The starting design is an antibody Fv, a paired heavy and light variable domain, set against the YjcQ protein from *Flavonifractor plautii*. The prefix H: marks a heavy-chain residue and L: a light-chain residue; a residue called the target's belongs to YjcQ. Numbers run sequentially along each chain as shown.

Target sequence: MEEYLNVYRCFYRVVGQLVARREFLTYQRQTSNSKAYEIAPARSVKELLEEQPLEQAQNMLQVWAAAGLVEAEPEIVVNTTVQGRTVRAIRFQRAAVSLVKDFIY

Starting design: VH: DVQLVESGGGLVQPGGSRKLSCSASGFTFDKGLIHWVRQAPEKGLEWVAYINPKENSKYYADTVKGRFTISRDDPKNTLFLQMTSLRSEDTAMYYCVRETLIDDNFLLDFWGQGTTLTVSS VL: DIVMTQATSSVPVTPGESVSISCRSSKSVLKYYNYPLLYWFLQRPGQSPQLLIYRASTRASGVPDRFSGSGSGTAFTLTISRLEAEDVGVYYCMQMSQFPLTFGAGTKLELK

Here is the predicted structure of the unmutated complex.
Amino acid sequence: MEEYLNVYRCFYRVVGQLVARREFLTYQRQTSNSKAYEIAPARSVKELLEEQPLEQAQNMLQVWAAAGLVEAEPEIVVNTTVQGRTVRAIRFQRAAVSLVKDFIY
Amino acid sequence: DVQLVESGGGLVQPGGSRKLSCSASGFTFDKGLIHWVRQAPEKGLEWVAYINPKENSKYYADTVKGRFTISRDDPKNTLFLQMTSLRSEDTAMYYCVRETLIDDNFLLDFWGQGTTLTVSS
Amino acid sequence: DIVMTQATSSVPVTPGESVSISCRSSKSVLKYYNYPLLYWFLQRPGQSPQLLIYRASTRASGVPDRFSGSGSGTAFTLTISRLEAEDVGVYYCMQMSQFPLTFGAGTKLELK
Repeated sequence: MEEYLNVYRCFYRVVGQLVARREFLTYQRQTSNSKAYEIAPARSVKELLEEQPLEQAQNMLQVWAAAGLVEAEPEIVVNTTVQGRTVRAIRFQRAAVSLVKDFIY
Repeated sequence: DVQLVESGGGLVQPGGSRKLSCSASGFTFDKGLIHWVRQAPEKGLEWVAYINPKENSKYYADTVKGRFTISRDDPKNTLFLQMTSLRSEDTAMYYCVRETLIDDNFLLDFWGQGTTLTVSS
Repeated sequence: DIVMTQATSSVPVTPGESVSISCRSSKSVLKYYNYPLLYWFLQRPGQSPQLLIYRASTRASGVPDRFSGSGSGTAFTLTISRLEAEDVGVYYCMQMSQFPLTFGAGTKLELK
């Protein structure tokens, strides 16, 4: 029970900071509107995870992927193109990011 | 209905310290970001810092990082900007600004009247 | 940092005329396809800044329709039709697409 609460707390803290800092990327249209990801630089996500207590942060990306909060296929960290530049990025489920936005605002 | 009121400015010598306050009325600090934005007499507007009250996370502009700290007094519904190692460049009107989110648009639509800090030798 | 440039610092104006104010950003301020995070504020003498326009072209609540914004990507314009005396003050553009949030240096409208 407490492990699930720690996962959600960590997700809300990290995604909340990504939202507040505008770290979710601007990008060209890549697929149909049914693709529901918000994309953030992997470096930004990893830096914010390292600011969390170590035990809570370890393997958190794999935990989020297993929970369906981030996309794992083909990989959790993928190359994406944003404004003509290649960025190593993590794809967050848009619905999950929207819940974090509703929590903060 | 919603108001933000800044206080605590005044004259301070270089190297000194000062604590600014931002008090809310008409709402509590539990939704949206609260920003500090300053305006020097001869310059435009400059973003200084924010706090996300929901998670108590904070972010500072590089020009103030390590010298300025946001803190909270929840019983008084008040935010503080603790400033140390003040420089003449910190002389400005300091605004407390609430950020709201409407249809995925971040808006700075609630501004206080500001409080003036003067750092002068 | 995204640099916001307002090339004109001051414009003398007469009530009733139309005036345009330009703003350029050093990088795109688009968010998700066509959502420019570009804002216009008016600061009247002795007052705090007031939000006029967000999303480059959407008027904030209570802003008269004589204010209109346009532009995309890195080049933006605020137009005031049939200017009124109360419209004098300093106009700032601002971007919120990334931190630090950055403002233009301002364009002052003065009665002449």

The heavy chain does most of the holding. Its first loop, CDR-H1, lies along the end of the target chain: the side chain of H:Lys31 hydrogen-bonds to the backbone of Asp102 and Tyr105, H:Gly32 pairs backbone to backbone with Ile104, and H:Leu33 rests on Ala20 and Tyr105. CDR-H2 crosses a target helix, where H:Tyr50 covers Ala20 and H:Glu55 lies against Arg13. CDR-H3 mixes charge with grease: H:Glu99 and H:Asp104 form salt bridges with Arg22 and Lys101, while H:Leu101 and H:Phe106 lean on Tyr105. The light chain adds a smaller contact around Arg21, Arg22 and Gln28.

Structures and outcomes alike are computed, not measured: each effect reported here rests on how a structure prediction model scores the interface. Each step alters the best design so far, called the baseline, and a swap is kept only if computed binding goes up.

### Step 1: L:Tyr33 to arginine

The first swap puts arginine in place of L:Tyr33, in CDR-L1. The tyrosine lies against the target's Gln28. Computed binding goes down by a large margin, and the baseline stands. The model gives the arginine no reliable position, so there are no new contacts to read. Trading an aromatic ring for a flexible positive charge is a likely cause, though not one the contacts can confirm.

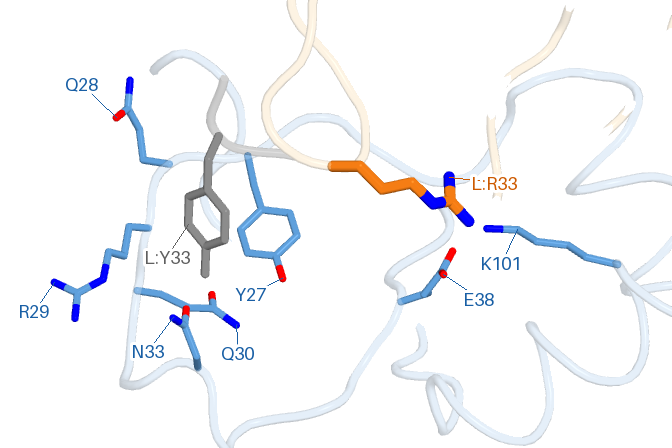
Arginine (orange) in place of L:Tyr33 (gray), laid onto the earlier design's pose, with the target's Gln28, Arg29 and Glu38 among the residues in blue. These views use one predicted model apiece and draw its polar contacts as dashes; the description keeps to bonds found in a majority of the models.

### Step 2: H:Leu33 to isoleucine

Here isoleucine stands in place of H:Leu33, the CDR-H1 residue that rests on the target's Ala20 and Tyr105. Computed binding goes down, and the swap is dropped. The isoleucine keeps both neighbors and adds Ile104, and H:Asn52 and H:Pro53 gain hydrogen bonds to the target. But H:Lys31 loses its bond to the backbone of Tyr105, and L:Lys31 loses its bond to the backbone of Arg22. Perhaps the branched side chain fits less well and disturbs its surroundings; the local contacts alone don't explain the drop.

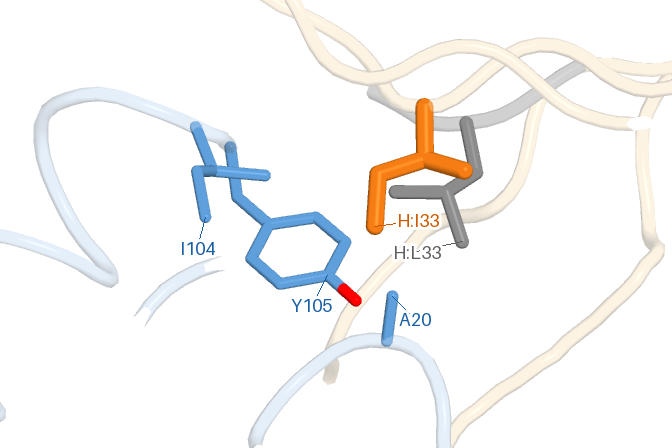
Isoleucine in place of H:Leu33, with the target's Ala20, Ile104 and Tyr105.

### Step 3: H:Phe106 to arginine

H:Phe106, in CDR-H3, sits among the target's Val19, Arg22 and Tyr105. The swap is arginine in its place. Down goes computed binding, and by a lot, so the baseline is unchanged. The arginine cannot be placed with confidence. A likely reason is that it gives up a greasy aromatic contact and brings a positive charge toward the target's own Arg22.

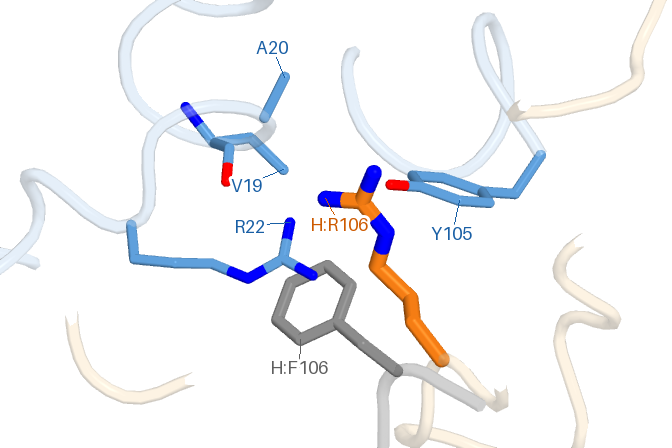
Arginine in place of H:Phe106, laid onto the earlier design's pose, with the target's Val19, Ala20, Arg22 and Tyr105.

### Step 4: H:Thr100 to tryptophan

This step tries tryptophan in place of H:Thr100. The threonine only grazes the target's Tyr105, but it sits between two busier residues, H:Glu99 and H:Leu101. Computed binding goes down steeply, and the threonine stays. The model finds no trustworthy position for the tryptophan. Its bulk may be too much for this part of the loop.

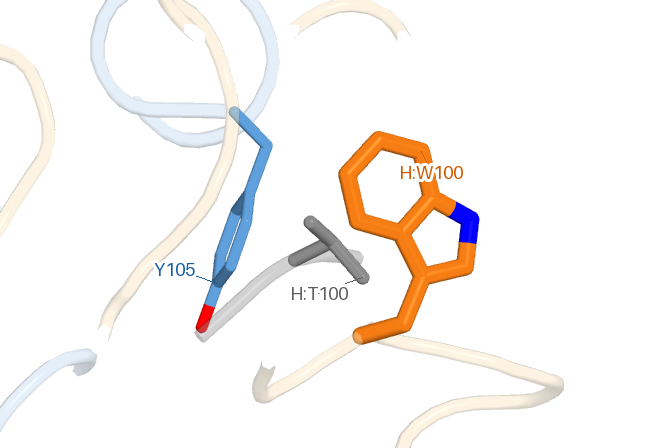
Tryptophan in place of H:Thr100, with the target's Tyr105.

### Step 5: L:Lys31 to asparagine

Asparagine takes the place of L:Lys31, in CDR-L1, whose side chain hydrogen-bonds to the backbone of the target's Arg22. The result is a large move down in computed binding, and the baseline holds. No dependable contacts are predicted for the asparagine. It is polar too, but shorter and uncharged, so it may not replace what the lysine did.

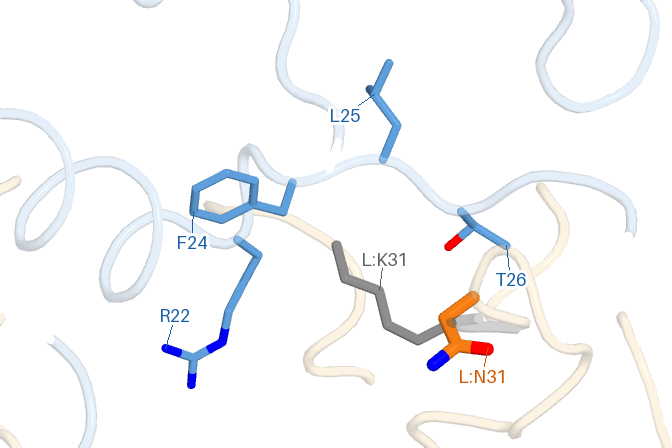
Asparagine in place of L:Lys31, laid onto the earlier design's pose, with the target's Arg22, Phe24, Leu25 and Thr26.

### Step 6: H:Tyr50 to phenylalanine

Phenylalanine in place of H:Tyr50 removes a single hydroxyl group. The tyrosine, in CDR-H2, covers the target's Ala20. Computed binding goes down, and the swap is not kept. The new ring still covers Ala20, yet H:Lys31 loses its hydrogen bond to the backbone of Tyr105, and H:Lys54 comes away from Ile104 as H:Pro53 moves onto it. The hydroxyl has no recorded target contact, so its role may be indirect.

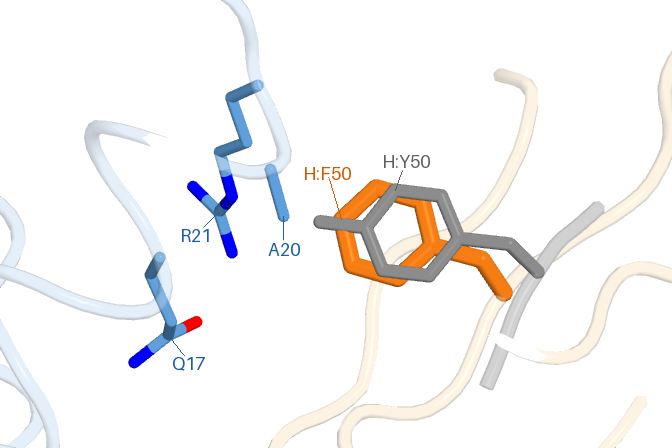
Phenylalanine in place of H:Tyr50, with the target's Gln17, Ala20 and Arg21.

### Step 7: L:Lys31 to phenylalanine

L:Lys31 comes up again, this time with phenylalanine in its place. At stake is the same side-chain hydrogen bond to the backbone of the target's Arg22. Computed binding goes down heavily, and lysine remains. Once more the new residue has no reliable position. Phenylalanine's side chain cannot hydrogen-bond at all, which fits a need for a polar group here.

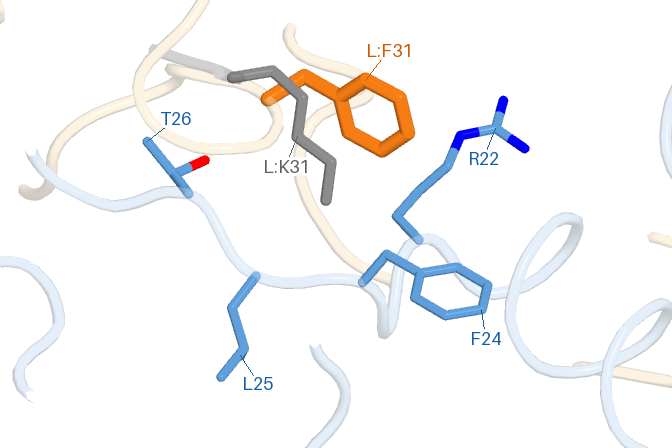
Phenylalanine in place of L:Lys31, laid onto the earlier design's pose, with the target's Arg22, Phe24, Leu25 and Thr26.

### Step 8: H:Gly32 to valine, H:Tyr50 to threonine

Two swaps arrive together: valine in place of H:Gly32, which pairs backbone to backbone with the target's Ile104, and threonine in place of H:Tyr50, which covers Ala20. Computed binding goes down a long way, and neither is kept. The model places neither residue with confidence. Valine may crowd a tight backbone contact, and threonine lacks the tyrosine's ring, but the pair cannot be separated.

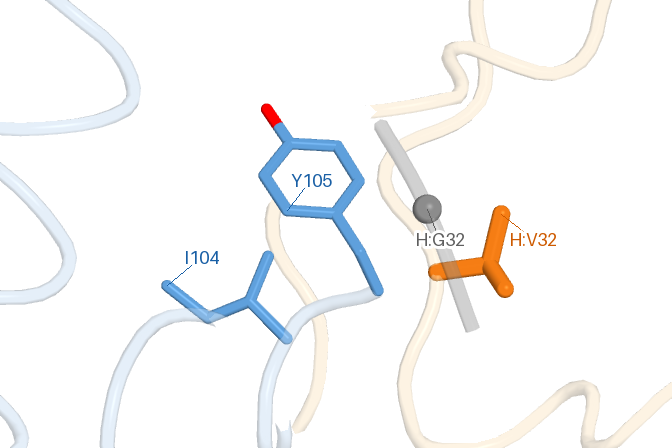
Valine in place of H:Gly32, with the target's Ile104 and Tyr105.

### Step 9: H:Tyr50 to glutamate

Now glutamate goes in place of H:Tyr50, again at the contact with the target's Ala20. Computed binding goes down, and the tyrosine is retained. The glutamate has only a slight touch on Ala20 and Arg22. L:Lys31 gains a salt bridge with Glu23, but H:Lys31 loses its hydrogen bonds to the backbone of both Asp102 and Tyr105. A small charged chain is probably a poor cover for a nonpolar alanine.

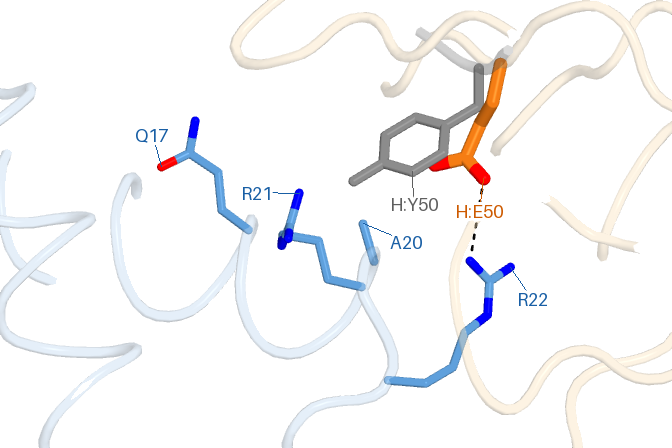
Glutamate in place of H:Tyr50, with the target's Gln17, Ala20, Arg21 and Arg22.

### Step 10: H:Leu101 to valine

Valine in place of H:Leu101 is a modest change on paper, greasy for greasy. The leucine, in CDR-H3, rests on the target's Lys101 and Tyr105. Even so, computed binding goes down by a wide margin, and the baseline is untouched. The valine has no reliable placement. Being shorter, it may not reach the surface the leucine covers.

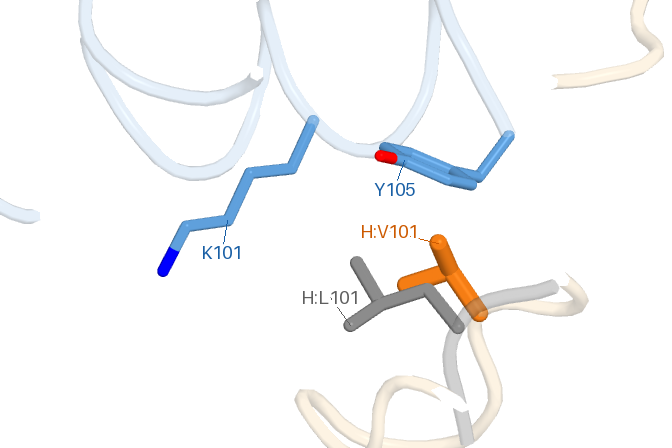
Valine in place of H:Leu101, laid onto the earlier design's pose, with the target's Lys101 and Tyr105.

### Step 11: H:Glu55 to phenylalanine, L:Phe99 to valine

This pair puts phenylalanine in place of H:Glu55, which lies against the target's Arg13, and valine in place of L:Phe99, which rests on Arg21 and Arg22. Computed binding goes up, and both swaps join the baseline. H:Phe55 now reaches Tyr12, Arg13, Phe103 and Ile104, while L:Val99 keeps Arg21 but gives up Arg22. The wider greasy contact at H:55 is a plausible source of the gain, but the swaps came together, so neither can be credited alone.

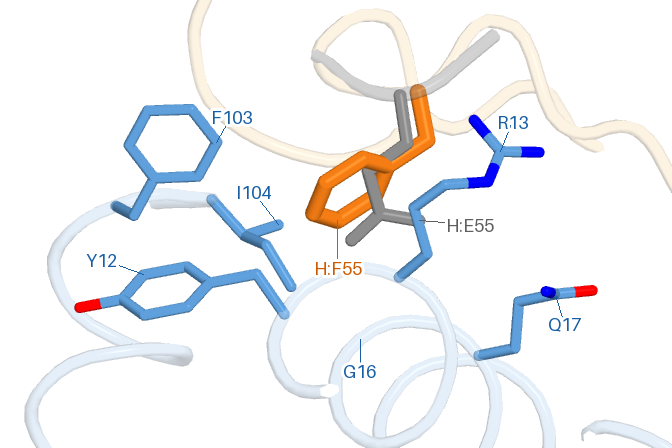
Phenylalanine in place of H:Glu55, with the target's Tyr12, Arg13, Gly16, Gln17, Phe103 and Ile104.

### Step 12: H:Gly32 to phenylalanine, L:Tyr32 to valine

From the new baseline, phenylalanine goes in place of H:Gly32, with its backbone pairing to the target's Ile104, and valine in place of L:Tyr32, which touches Thr26, Tyr27 and Glu38 and hydrogen-bonds to Glu38. Computed binding goes down sharply, and both are set aside. H:Phe32 only brushes Ile104, H:Lys31 loses both backbone bonds, and L:Val32 touches only Leu25. Added bulk on one chain and a lost polar contact on the other could each contribute; their shares are unknown.

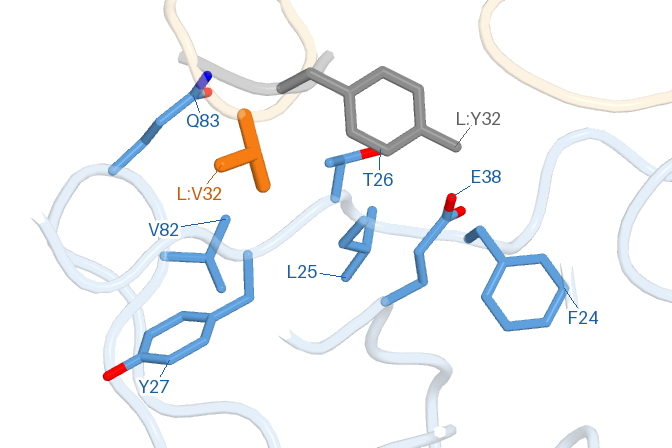
Valine in place of L:Tyr32, with the target's Leu25, Thr26, Tyr27 and Glu38 among the residues drawn.

### Step 13: H:Ser57 to valine

H:Ser57, in CDR-H2, touches the target's Gln17. The swap is valine in its place. Computed binding holds about level, so the serine stays. Valine touches Gln17 just as serine does, and the one other change is that L:Tyr32 comes away from Thr26. The position seems to tolerate either small side chain, polar or not.

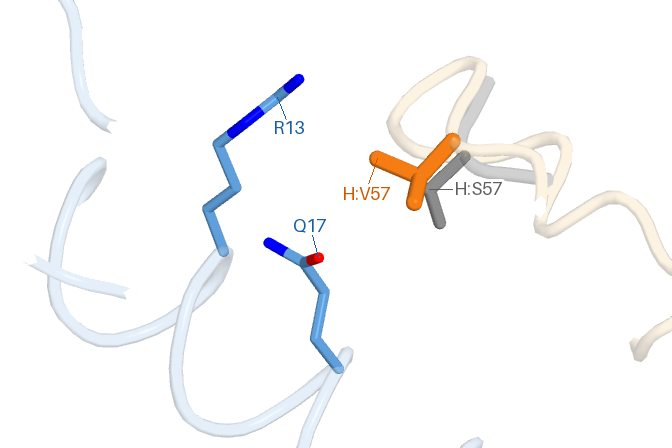
Valine in place of H:Ser57, with the target's Arg13 and Gln17.

### Step 14: H:Lys31 to tyrosine, H:Glu99 to aspartate

Tyrosine goes in place of H:Lys31, which bonds to the backbone of the target's Asp102 and Tyr105, and aspartate in place of H:Glu99, which has a salt bridge with Arg22 and a hydrogen bond to Tyr105. Computed binding goes down, and the fall is large; the baseline stays. H:Tyr31 still rests on Tyr105 but makes neither bond. H:Asp99 keeps the salt bridge yet loses Tyr105, perhaps because it is shorter. Which swap costs more is unclear.

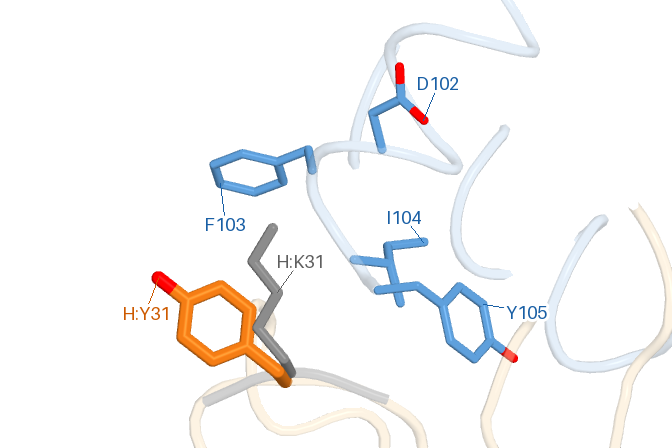
Tyrosine in place of H:Lys31, with the target's Asp102, Phe103, Ile104 and Tyr105.

### Step 15: L:Ser28 to threonine

Threonine in place of L:Ser28 adds one methyl group in CDR-L1, where the serine hydrogen-bonds to the target's Gln83. Computed binding goes up, and the threonine enters the baseline. Oddly, it has no steady target contact of its own. Its neighbors do more: L:Leu30 now rests on Gln83, and L:Tyr33 hydrogen-bonds to Glu38. L:Lys31 loses its bond to the backbone of Arg22. The gain may come from a resettled loop, but the contacts don't show how the methyl group would cause it.

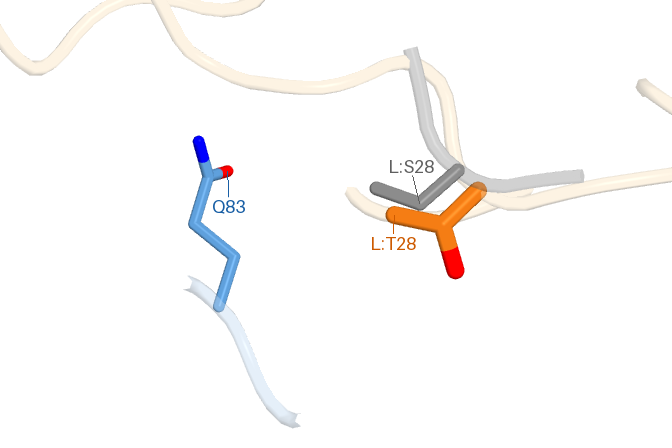
Threonine in place of L:Ser28, with the target's Gln83.

### Step 16: H:Tyr50 to phenylalanine, H:Glu99 to aspartate

Two earlier swaps return as a pair: phenylalanine in place of H:Tyr50, over the target's Ala20, and aspartate in place of H:Glu99, which engages Arg22 and Tyr105. Computed binding goes down strongly, and neither is carried forward. Neither new residue is placed reliably. Phenylalanine alone cost less in step 6, so aspartate may account for much of the fall, though that test used an earlier baseline.

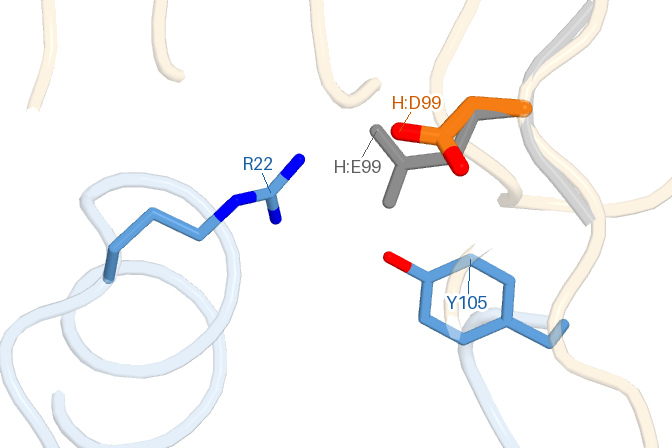
Aspartate in place of H:Glu99, laid onto the earlier design's pose, with the target's Arg22 and Tyr105.

### Step 17: H:Tyr50 to lysine

Lysine goes in place of H:Tyr50, at the same contact with the target's Ala20. Computed binding goes down, and tyrosine keeps its place. The lysine side chain does hydrogen-bond to the backbone of Ala20, and H:Tyr59 moves onto that residue as well. But the lysine sits close to Arg22, and the two positive charges should repel, which may outweigh the new bond.

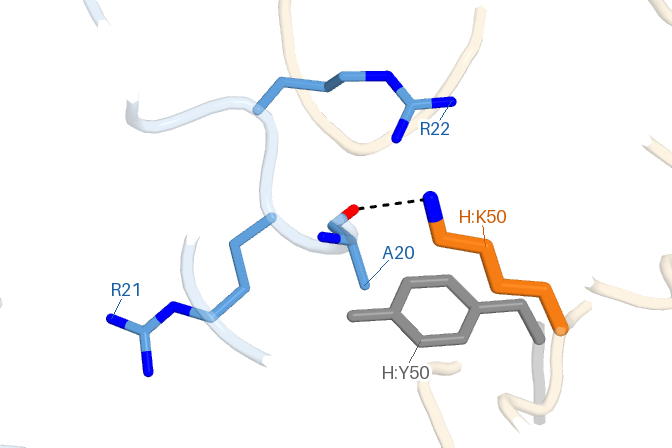
Lysine in place of H:Tyr50, with the target's Ala20, Arg21 and Arg22.

### Step 18: H:Phe55 to isoleucine

Isoleucine goes in place of H:Phe55, which spreads over the target's Tyr12, Arg13, Phe103 and Ile104. Computed binding is essentially unchanged, so the phenylalanine stays. The isoleucine trades one set of neighbors for another: it touches Arg13, Gly16 and Gln17, and its backbone hydrogen-bonds to Arg13. Either greasy side chain appears to suit this spot.

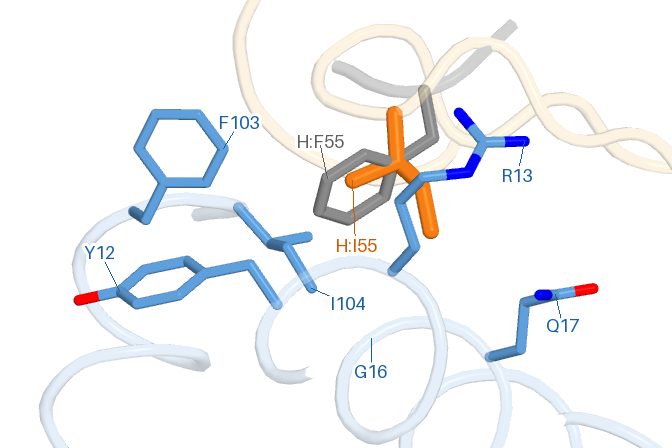
Isoleucine in place of H:Phe55, with the target's Tyr12, Arg13, Gly16, Gln17, Phe103 and Ile104.

### The design that comes out best

The best design overall is the baseline left by step 15. It differs from the start by phenylalanine at H:55, valine at L:99 and threonine at L:28, and its computed binding is far above the starting design's.

Final design: VH: DVQLVESGGGLVQPGGSRKLSCSASGFTFDKGLIHWVRQAPEKGLEWVAYINPKFNSKYYADTVKGRFTISRDDPKNTLFLQMTSLRSEDTAMYYCVRETLIDDNFLLDFWGQGTTLTVSS VL: DIVMTQATSSVPVTPGESVSISCRSSKTVLKYYNYPLLYWFLQRPGQSPQLLIYRASTRASGVPDRFSGSGSGTAFTLTISRLEAEDVGVYYCMQMSQVPLTFGAGTKLELK

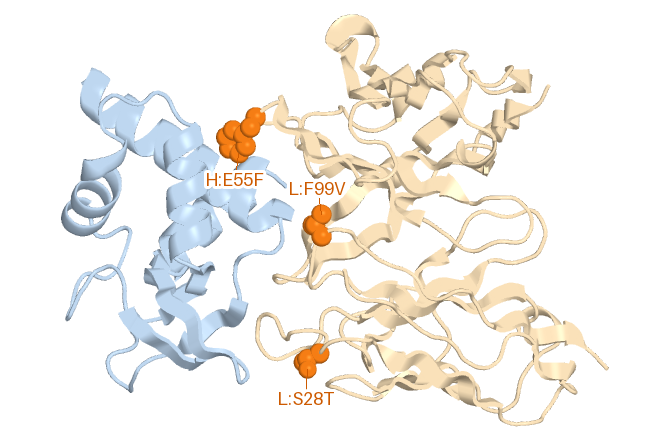
The whole final complex, with the target in pale blue, the binder in pale orange, and the side chains that differ from the start as orange spheres.

### What this target wants from a binder

The predictions favor a heavy chain that grips the end of the target chain, from Lys101 to Tyr105, and the neighboring helix around Ala20. In CDR-H1, they favor leucine at H:33 over isoleucine. Lysine at H:31 and glycine at H:32 also look worth keeping, but their replacements were tried only alongside other swaps.

At H:50 they favor tyrosine. Phenylalanine, glutamate and lysine each lower computed binding on their own, so neither a bare ring nor a charge of either sign is enough. H:55 suits a greasy side chain, phenylalanine or isoleucine, while H:57 accepts serine or valine.

CDR-H3 looks the least forgiving. Leucine at H:101 and phenylalanine at H:106 supply greasy contact around Tyr105, and the changes tried there, to valine and to arginine, bring large predicted losses. So does tryptophan at H:100. Glutamate at H:99 reaches both Arg22 and Tyr105; aspartate appears only in pairs that fare much worse, so the case against it is strong but not isolated.

On the light chain, the predictions favor tyrosine over arginine at L:33, where the final model has it bonding to Glu38. They favor lysine over asparagine or phenylalanine at L:31, although its bond to the backbone of Arg22 is not essential, since it disappears in step 15 while computed binding rises. Tyrosine at L:32 bonds to Glu38 and Lys101 in the final model, but its one replacement came with another swap. Threonine at L:28 helps for reasons the contacts leave open, and valine at L:99 is acceptable at least alongside phenylalanine at H:55.

What to avoid, on these predictions, is extra positive charge near Arg22, bulk where CDR-H3 is tightly engaged, and shortened side chains where reach seems to matter.